A binder for this site on the ParE toxin, part of an alphaproteobacterial type II toxin-antitoxin system, had to cover two kinds of surface at once. One was a helical face of mostly small or nonpolar side chains, where fit matters and a buried polar group is costly. The other was a neighboring patch where acidic and basic groups lay close together, so that a charge attracted by one could be repelled by another.

The target sequence: MAKLIVSPQAELDTATIVAMLTDTAGTSVAERYRRDFEELFERFTKFPTSGSPRRSLSRYARIGVVAPYVVIYEHRGETVRIVRVLDGRRNITRKLVRE

The starting antibody Fv: VH: EVQLQQSGPELVKPGASVKMSCKASGYTFTDYVMHWVKQKPGQGLEWIGFINLYYDVIKYNEKFKGKATLTSDKSSSTAYMELSSLTSKDSAVYYCARQEMGDPSLDYWGQGTTLTVSS VL: DVLMTQTPLSLPVSLGDQASISCRSSQSLQYSKNLNLLEWYLQKPGQSPKLLIYKASYRFSGVPDRFSGSGSGTDFTLKISRVEAEDLGVYYCFQSLQSPKTFGGGTKLEIK

Structure prediction before any mutation:
Amino acid sequence: MAKLIVSPQAELDTATIVAMLTDTAGTSVAERYRRDFEELFERFTKFPTSGSPRRSLSRYARIGVVAPYVVIYEHRGETVRIVRVLDGRRNITRKLVRE
Amino acid sequence: EVQLQQSGPELVKPGASVKMSCKASGYTFTDYVMHWVKQKPGQGLEWIGFINLYYDVIKYNEKFKGKATLTSDKSSSTAYMELSSLTSKDSAVYYCARQEMGDPSLDYWGQGTTLTVSS
Amino acid sequence: DVLMTQTPLSLPVSLGDQASISCRSSQSLQYSKNLNLLEWYLQKPGQSPKLLIYKASYRFSGVPDRFSGSGSGTDFTLKISRVEAEDLGVYYCFQSLQSPKTFGGGTKLEIK
């Protein structure tokens, strides 16, 4: 299994999403998303190439989906680094990812 | 380009009801949350409530329960707010404002609808 | 309800001055470590409010870097490093953690 690193920005992204969903959709919806993000991250440690490549963002960038959100990660060697977790309906650019 | 186009000014008598609209364009209406905010002349802002168009969840500020009713027409990408039993205290500018599903902030606002309730 | 107290109510400045606006909440706005659900909006004369800062310190797209937000918990600050004419108007802080969501009373930034 690959080593999982969740970047500080991705931690903030997921916390923000959970807070927003708790407020606007309810606690049970928010907890379902929290669990789904955790399960997807675990899946990437077992299958690091399962996400679709997105080279416009970076050479090693891949994406996974917990609809409507996209999980942007990089797979290098034996490491999976979660870079961002963003609303997939936004225009996701290299600039937005690097914030 | 994201735009929220609100209906025009309203002049109404006490005791009446009014239904104002907020038409969205430039994005997928049903993927977002729509908020409503009140601003009395020369005063600050007061949150009324929201309708989450993705999960069909509506929440009201307790002060506006029974006063405001939030609805939508998804086929026309339009959010509505109805205000009932109007009094002079309801005279204000009313804004709609959008929230994306990744952040609680209100990123785009309509131009406002001015409501005047005069006896 | 979370009470949001802004100071000053009016802030007269000369163009080019630094400006600092305070927002204090009656309850912590910290949702989790490093996440404070506090926003700043600017309402220019005759316009609707526009988002400036979210999550206490992040600038919204297109907002100049002379605007900065800071603070955590119950005390927050918006700073403008060099005030320009386009910055004049009323600044509102807003908390989105607790229902009902609440705005501060506003700070009017105006020319001396």

Residues are numbered sequentially along each chain, not by an antibody convention. All structures and effects on binding described here were computed, and none was measured. Each variant was built on the baseline, the best design up to that point, and compared with it.

Consider first light-chain L35E, which was predicted to weaken binding greatly. Leu35, in CDR-L1, had rested against the target's Leu12, Ala15 and Thr16, whereas with glutamate the complex could not be modelled reliably. A carboxylate on that largely nonpolar patch would probably have given up water without finding a countercharge. Leucine stayed.

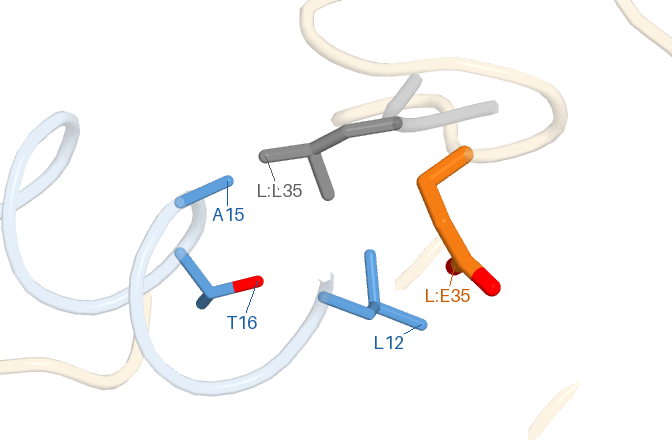
Light-chain L35E beside target Leu12, Ala15 and Thr16, with the old side chain gray, the new one orange and the target's residues blue. Only one of the repeated predictions is pictured each time, with dashes for its possible hydrogen bonds; the discussion ignores those that don't recur across predictions.

Light-chain Y58F brought no appreciable change in predicted binding. Both rings lay against the target's Leu12, which suggested that this CDR-L2 contact needed little from the hydroxyl. The baseline kept its tyrosine.

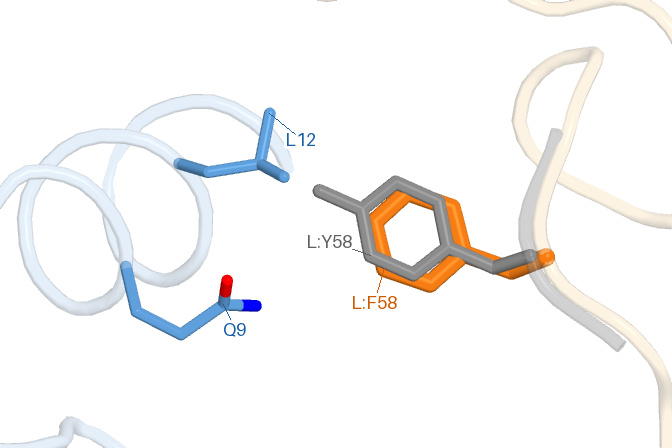
Light-chain Y58F with target Gln9 and Leu12.

With heavy-chain Y55I, the antibody was expected to bind less avidly. Tyr55, in CDR-H2, had covered the target's Ala25 and Val29 and hydrogen-bonded to its Tyr33, but the shorter isoleucine reached only Ala25. Heavy-chain Asn52 also lost a hydrogen bond to target Thr24, while heavy-chain Tyr54 gained contact with target Pro68. The shorter reach was a plausible cause, and the edit was dropped.

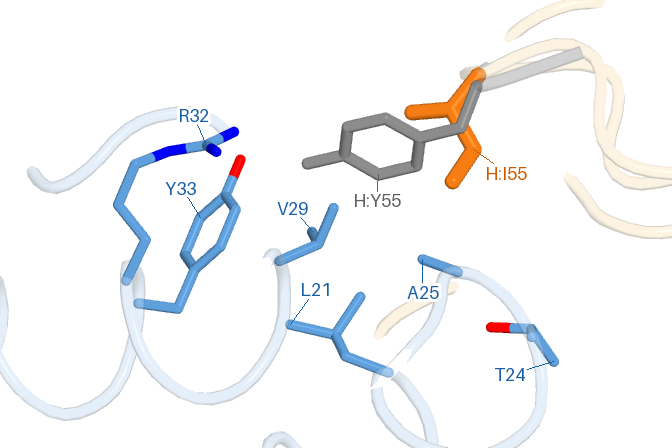
Heavy-chain Y55I among target Thr24, Ala25, Val29, Arg32 and Tyr33.

Heavy-chain D103E together with light-chain L35I left predicted binding about where it was. Asp103, in CDR-H3, had leaned on the target's Thr16, which glutamate only grazed. Isoleucine held on to target Leu12 and Ala15 but not Thr16. Elsewhere, heavy-chain Met101 gained contact with target Leu21, and heavy-chain Asn52 lost a hydrogen bond to target Thr24. The pair was not adopted, though it suggested that light-chain position 35 could accept another nonpolar residue.

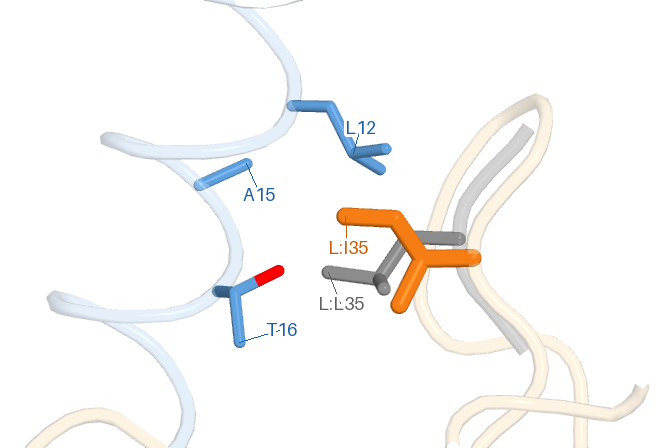
Light-chain L35I with target Leu12, Ala15 and Thr16.

For light-chain K55H, the computed result was a step back from the baseline. Lysine and histidine in this CDR-L2 position both lay against the target's Thr16, so the contacts did not explain the loss. Lysine's flexibility or charge may have mattered, and it was retained.

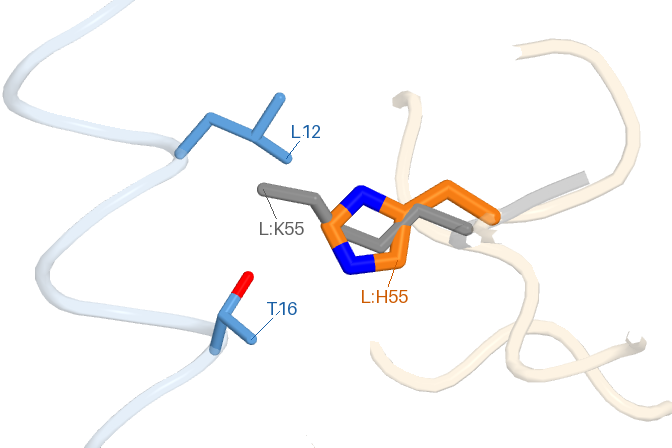
Light-chain K55H near target Leu12 and Thr16.

With heavy-chain Y54P, the antibody was expected to bind much as before. Tyr54, in CDR-H2, had only brushed the target's Pro68 and Arg89, and proline made no lasting contact. Hydrogen bonds appeared from light-chain Lys55 to target Thr16 and from light-chain Ser99 to target Asp23, without net benefit. The ring seemed dispensable, but the baseline was unchanged.

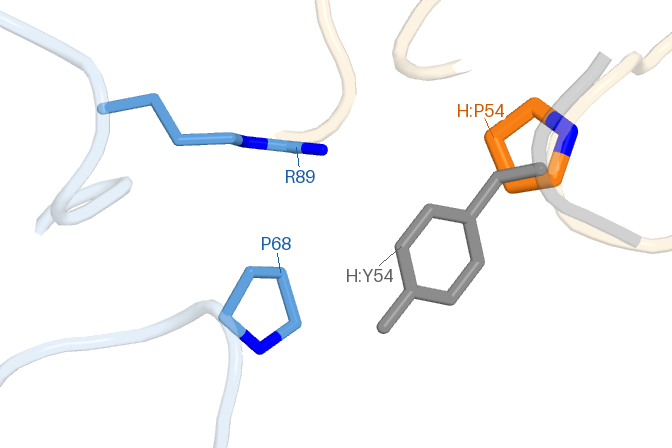
Heavy-chain Y54P near target Pro68 and Arg89.

Consider next light-chain Y31F, which worsened predicted binding. Tyr31, in CDR-L1, had sat against the target's Ala19, and phenylalanine kept that contact while adding Val18. The contacts therefore offered no explanation, although the hydroxyl was the only chemical difference. Tyrosine remained.

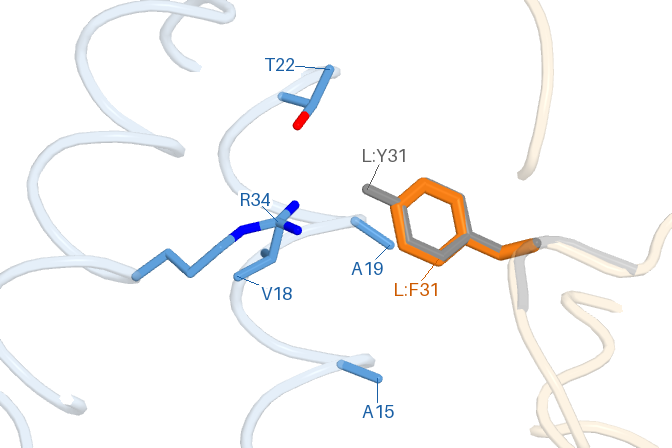
Light-chain Y31F with target Ala15, Val18, Ala19 and Thr22.

Heavy-chain V33N fell far below the baseline in predicted binding. Val33, in CDR-H1, had fitted against the target's Thr24, and with asparagine no dependable arrangement of the complex emerged. An amide needs hydrogen-bonding partners, which a space suited to valine probably could not supply. The edit was discarded.

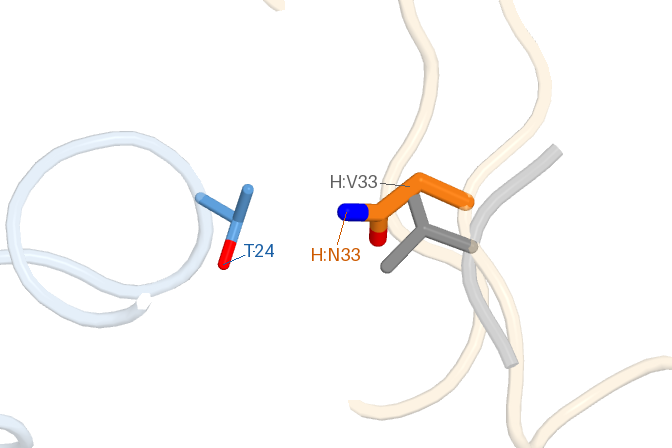
Heavy-chain V33N beside target Thr24.

With heavy-chain M101Y, the modelled antibody bound less avidly. Met101, in CDR-H3, had lain against the target's Met20 and Arg89, with a backbone hydrogen bond to target Tyr69. Tyrosine lost that bond and merely skimmed Met20 and Asp87. A rigid ring may have settled less readily here than a flexible chain, and the variant was set aside.

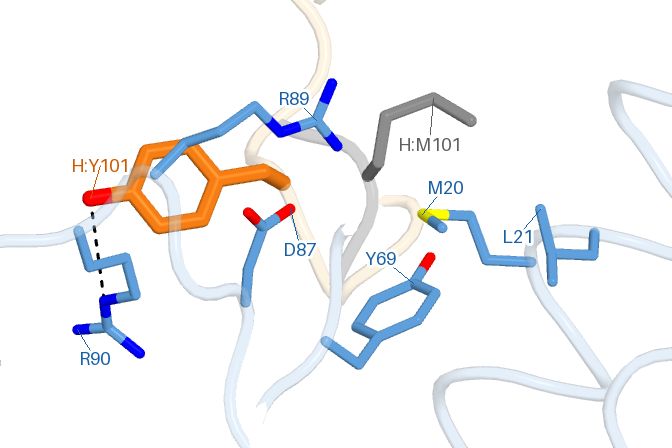
Heavy-chain M101Y among target Met20, Tyr69, Asp87 and Arg89.

Heavy-chain E100G left predicted binding essentially alone. Glu100, in CDR-H3, had lain against the target's Arg90 and formed a salt bridge with it, but was also close to the like charge of target Asp87. Glycine gave up both attraction and repulsion, which may have roughly cancelled, and only grazed target Met20. Heavy-chain Asn52 again lost a hydrogen bond to target Thr24. The baseline stood.

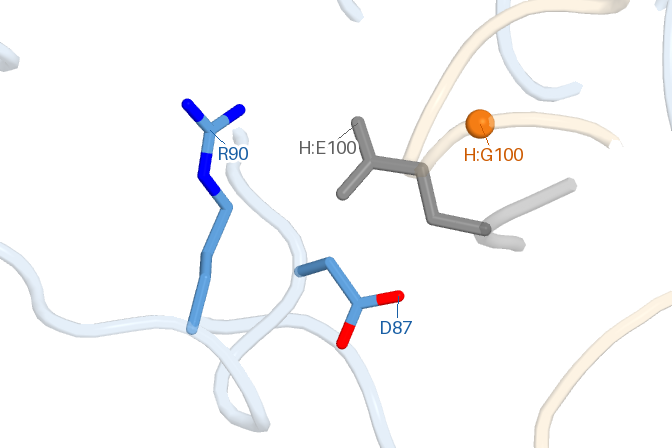
Heavy-chain E100G with target Asp87 and Arg90.

Heavy-chain E100S was predicted to improve on the baseline. Like glycine, serine gave up the salt bridge to target Arg90, escaped target Asp87 and made only a glancing contact with Met20. Removing the charge was thus not the whole explanation. Serine may have relieved the repulsion while keeping the loop less mobile than glycine would, though the contacts did not establish this. E100S entered the baseline.

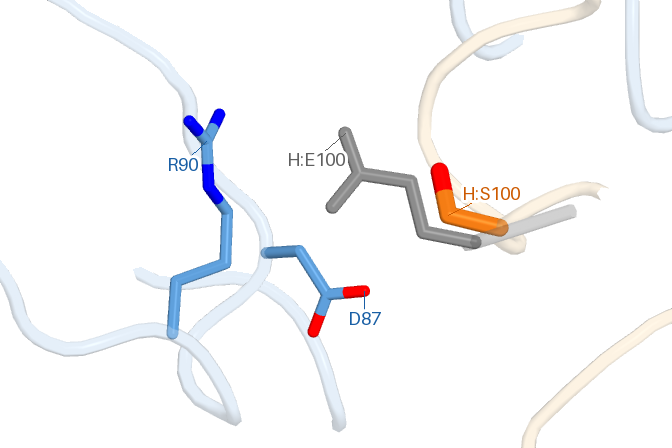
Heavy-chain E100S with target Asp87 and Arg90.

With heavy-chain M101R, the antibody was expected to bind more avidly. In the new baseline, methionine's only firm contact was with the target's Arg89. Arginine stretched along target Pro68 and Asp87, formed a salt bridge with Asp87 and made a backbone hydrogen bond to Tyr69. In addition, heavy-chain Thr28 gained a hydrogen bond to target Arg89 and heavy-chain Gln99 met target Met20, while heavy-chain Val57 left target Thr24. A long, flexible cation apparently suited a spot where the loop had earlier placed an acid near an acid. The edit was carried forward.

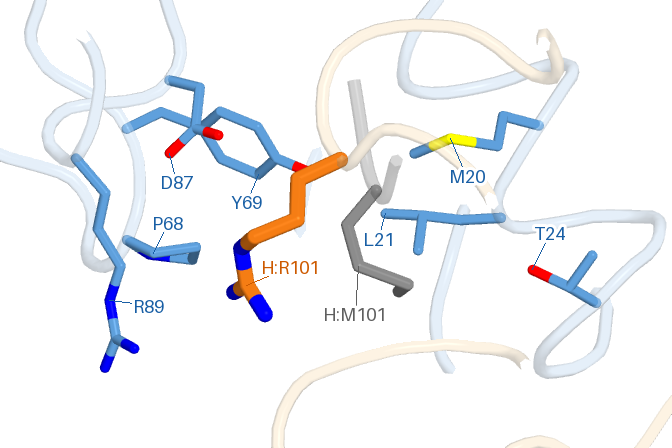
Heavy-chain M101R among target Pro68, Tyr69, Asp87 and Arg89.

Consider heavy-chain D103T, which lowered predicted binding. In this background, aspartate and threonine alike made only faint contact with the target's Thr16 and Met20. Heavy-chain Asn52 regained its hydrogen bond to target Thr24, but the new heavy-chain contacts of Thr28 with Arg89, Gln99 with Met20 and Arg101 with Pro68 disappeared. The effect seemed indirect, perhaps through a β-branched residue reshaping CDR-H3. Aspartate was kept.

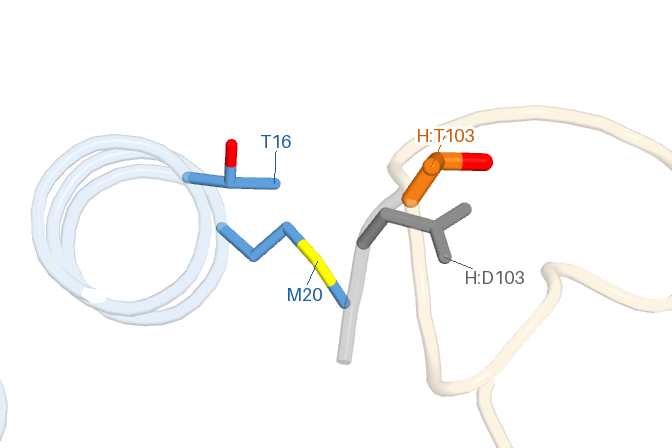
Heavy-chain D103T near target Thr16 and Met20.

Heavy-chain R101Y combined with light-chain S99Y was a large predicted regression. Tyr101 touched the target's Pro68, Tyr69, Asp87 and Arg89, but lacked arginine's salt bridge and backbone hydrogen bond. Light-chain position 99, in CDR-L3, only skimmed target Asp23 with either residue. Heavy-chain Lys59 lost its salt bridge and hydrogen bond to Asp23, and heavy-chain Thr28 its bond to Arg89. Broad contact apparently did not replace these polar pairings, though the blame could not be divided between the edits. Neither was kept.

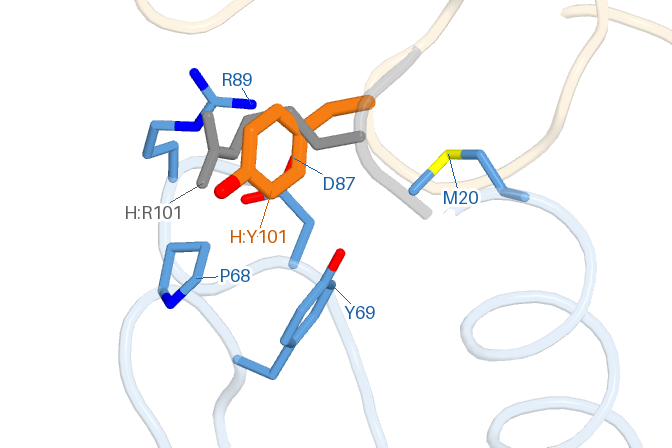
Heavy-chain R101Y among target Pro68, Tyr69, Asp87 and Arg89.

With heavy-chain S105A, predicted binding stayed about the same. Neither residue at this CDR-H3 position made sustained contact with the target, so the hydroxyl presumably had little to contribute. Serine stayed in the baseline.

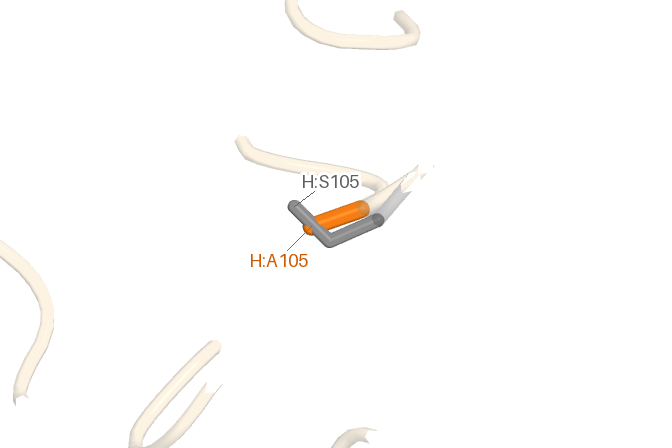
Heavy-chain S105A, with no target residue close enough to be drawn.

Heavy-chain Y55K paired with light-chain Y54R made little difference to predicted binding. Unlike the earlier isoleucine, lysine preserved contact with both Ala25 and Val29 of the target, although its charge approached target Arg32. The light-chain framework position, previously out of contact, gained a salt bridge to target Glu99 but came near target Arg90. Heavy-chain Tyr54 picked up target Leu21, while heavy-chain Arg101 lost its salt bridge to Asp87 and Gln99 its contact with Met20. Gains and losses may have balanced, and the pair was not adopted.

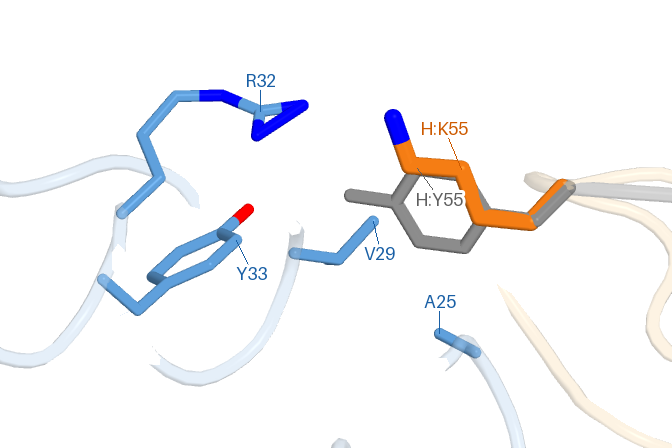
Heavy-chain Y55K with target Ala25, Val29, Arg32 and Tyr33.

Heavy-chain V57I together with heavy-chain G102A improved on the baseline in predicted binding. Isoleucine, in CDR-H2, rested on the target's Ala25 as valine had. Alanine, in CDR-H3, kept glycine's light contacts with target Thr16, Ile17, Met20 and Tyr69 and also brushed Asp87, while heavy-chain Gln99 lost contact with Met20. These small shifts did not clearly account for the gain. The added carbons may have filled space or steadied a loop, but neither edit could be credited alone. Both were carried forward.

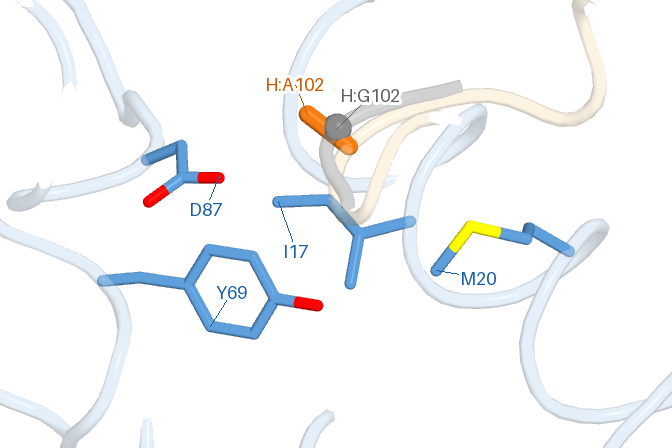
Heavy-chain G102A with target Ile17, Met20, Tyr69 and Asp87.

The best design overall carried heavy-chain V57I, E100S, M101R and G102A, with the light chain unchanged. Its interface was modelled with confidence, and it was predicted to bind far better than the starting antibody.

The final sequences: VH: EVQLQQSGPELVKPGASVKMSCKASGYTFTDYVMHWVKQKPGQGLEWIGFINLYYDIIKYNEKFKGKATLTSDKSSSTAYMELSSLTSKDSAVYYCARQSRADPSLDYWGQGTTLTVSS VL: DVLMTQTPLSLPVSLGDQASISCRSSQSLQYSKNLNLLEWYLQKPGQSPKLLIYKASYRFSGVPDRFSGSGSGTDFTLKISRVEAEDLGVYYCFQSLQSPKTFGGGTKLEIK

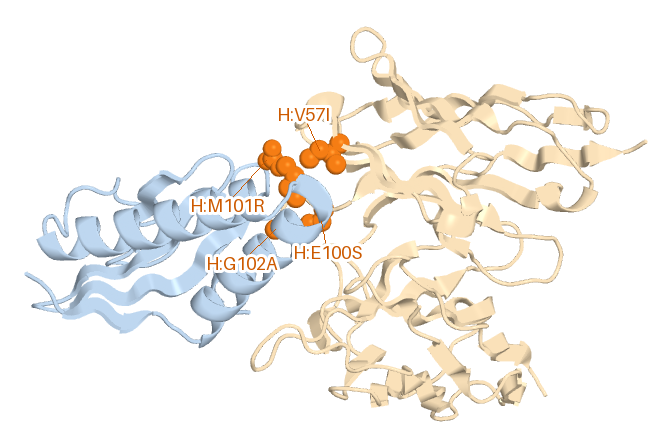
The whole final complex, with the target pale blue, the binder pale orange and the side chains that differ from the start shown as orange spheres.

Along the target's helical face, the predictions favored closely fitting nonpolar groups: light-chain Leu35 over Leu12, Ala15 and Thr16, a ring at light-chain position 58 against Leu12, and heavy-chain Val33 and Phe50 at Thr24. Heavy-chain position 55 appeared to need enough length to cover both Ala25 and Val29, with Ile57 alongside. Light-chain Tyr31 and Lys55 were preferred to phenylalanine and histidine, respectively. The target's Asp23 was held by heavy-chain Lys59 and light-chain Lys101, and the backbone of Thr24 by heavy-chain Asn52, although these residues were never varied.

At the charged patch, the predictions favored serine at heavy-chain position 100 and arginine at 101, which paired with the target's Asp87 despite the nearby Arg89. They also favored Ala102, tested only with Ile57, and aspartate over threonine at 103. They argued against a charge at light-chain position 35, an amide at heavy-chain position 33 and tyrosine at heavy-chain position 101. A salt bridge was best judged together with its neighbors, since the predicted benefit of an opposite charge could be offset by a like charge beside it.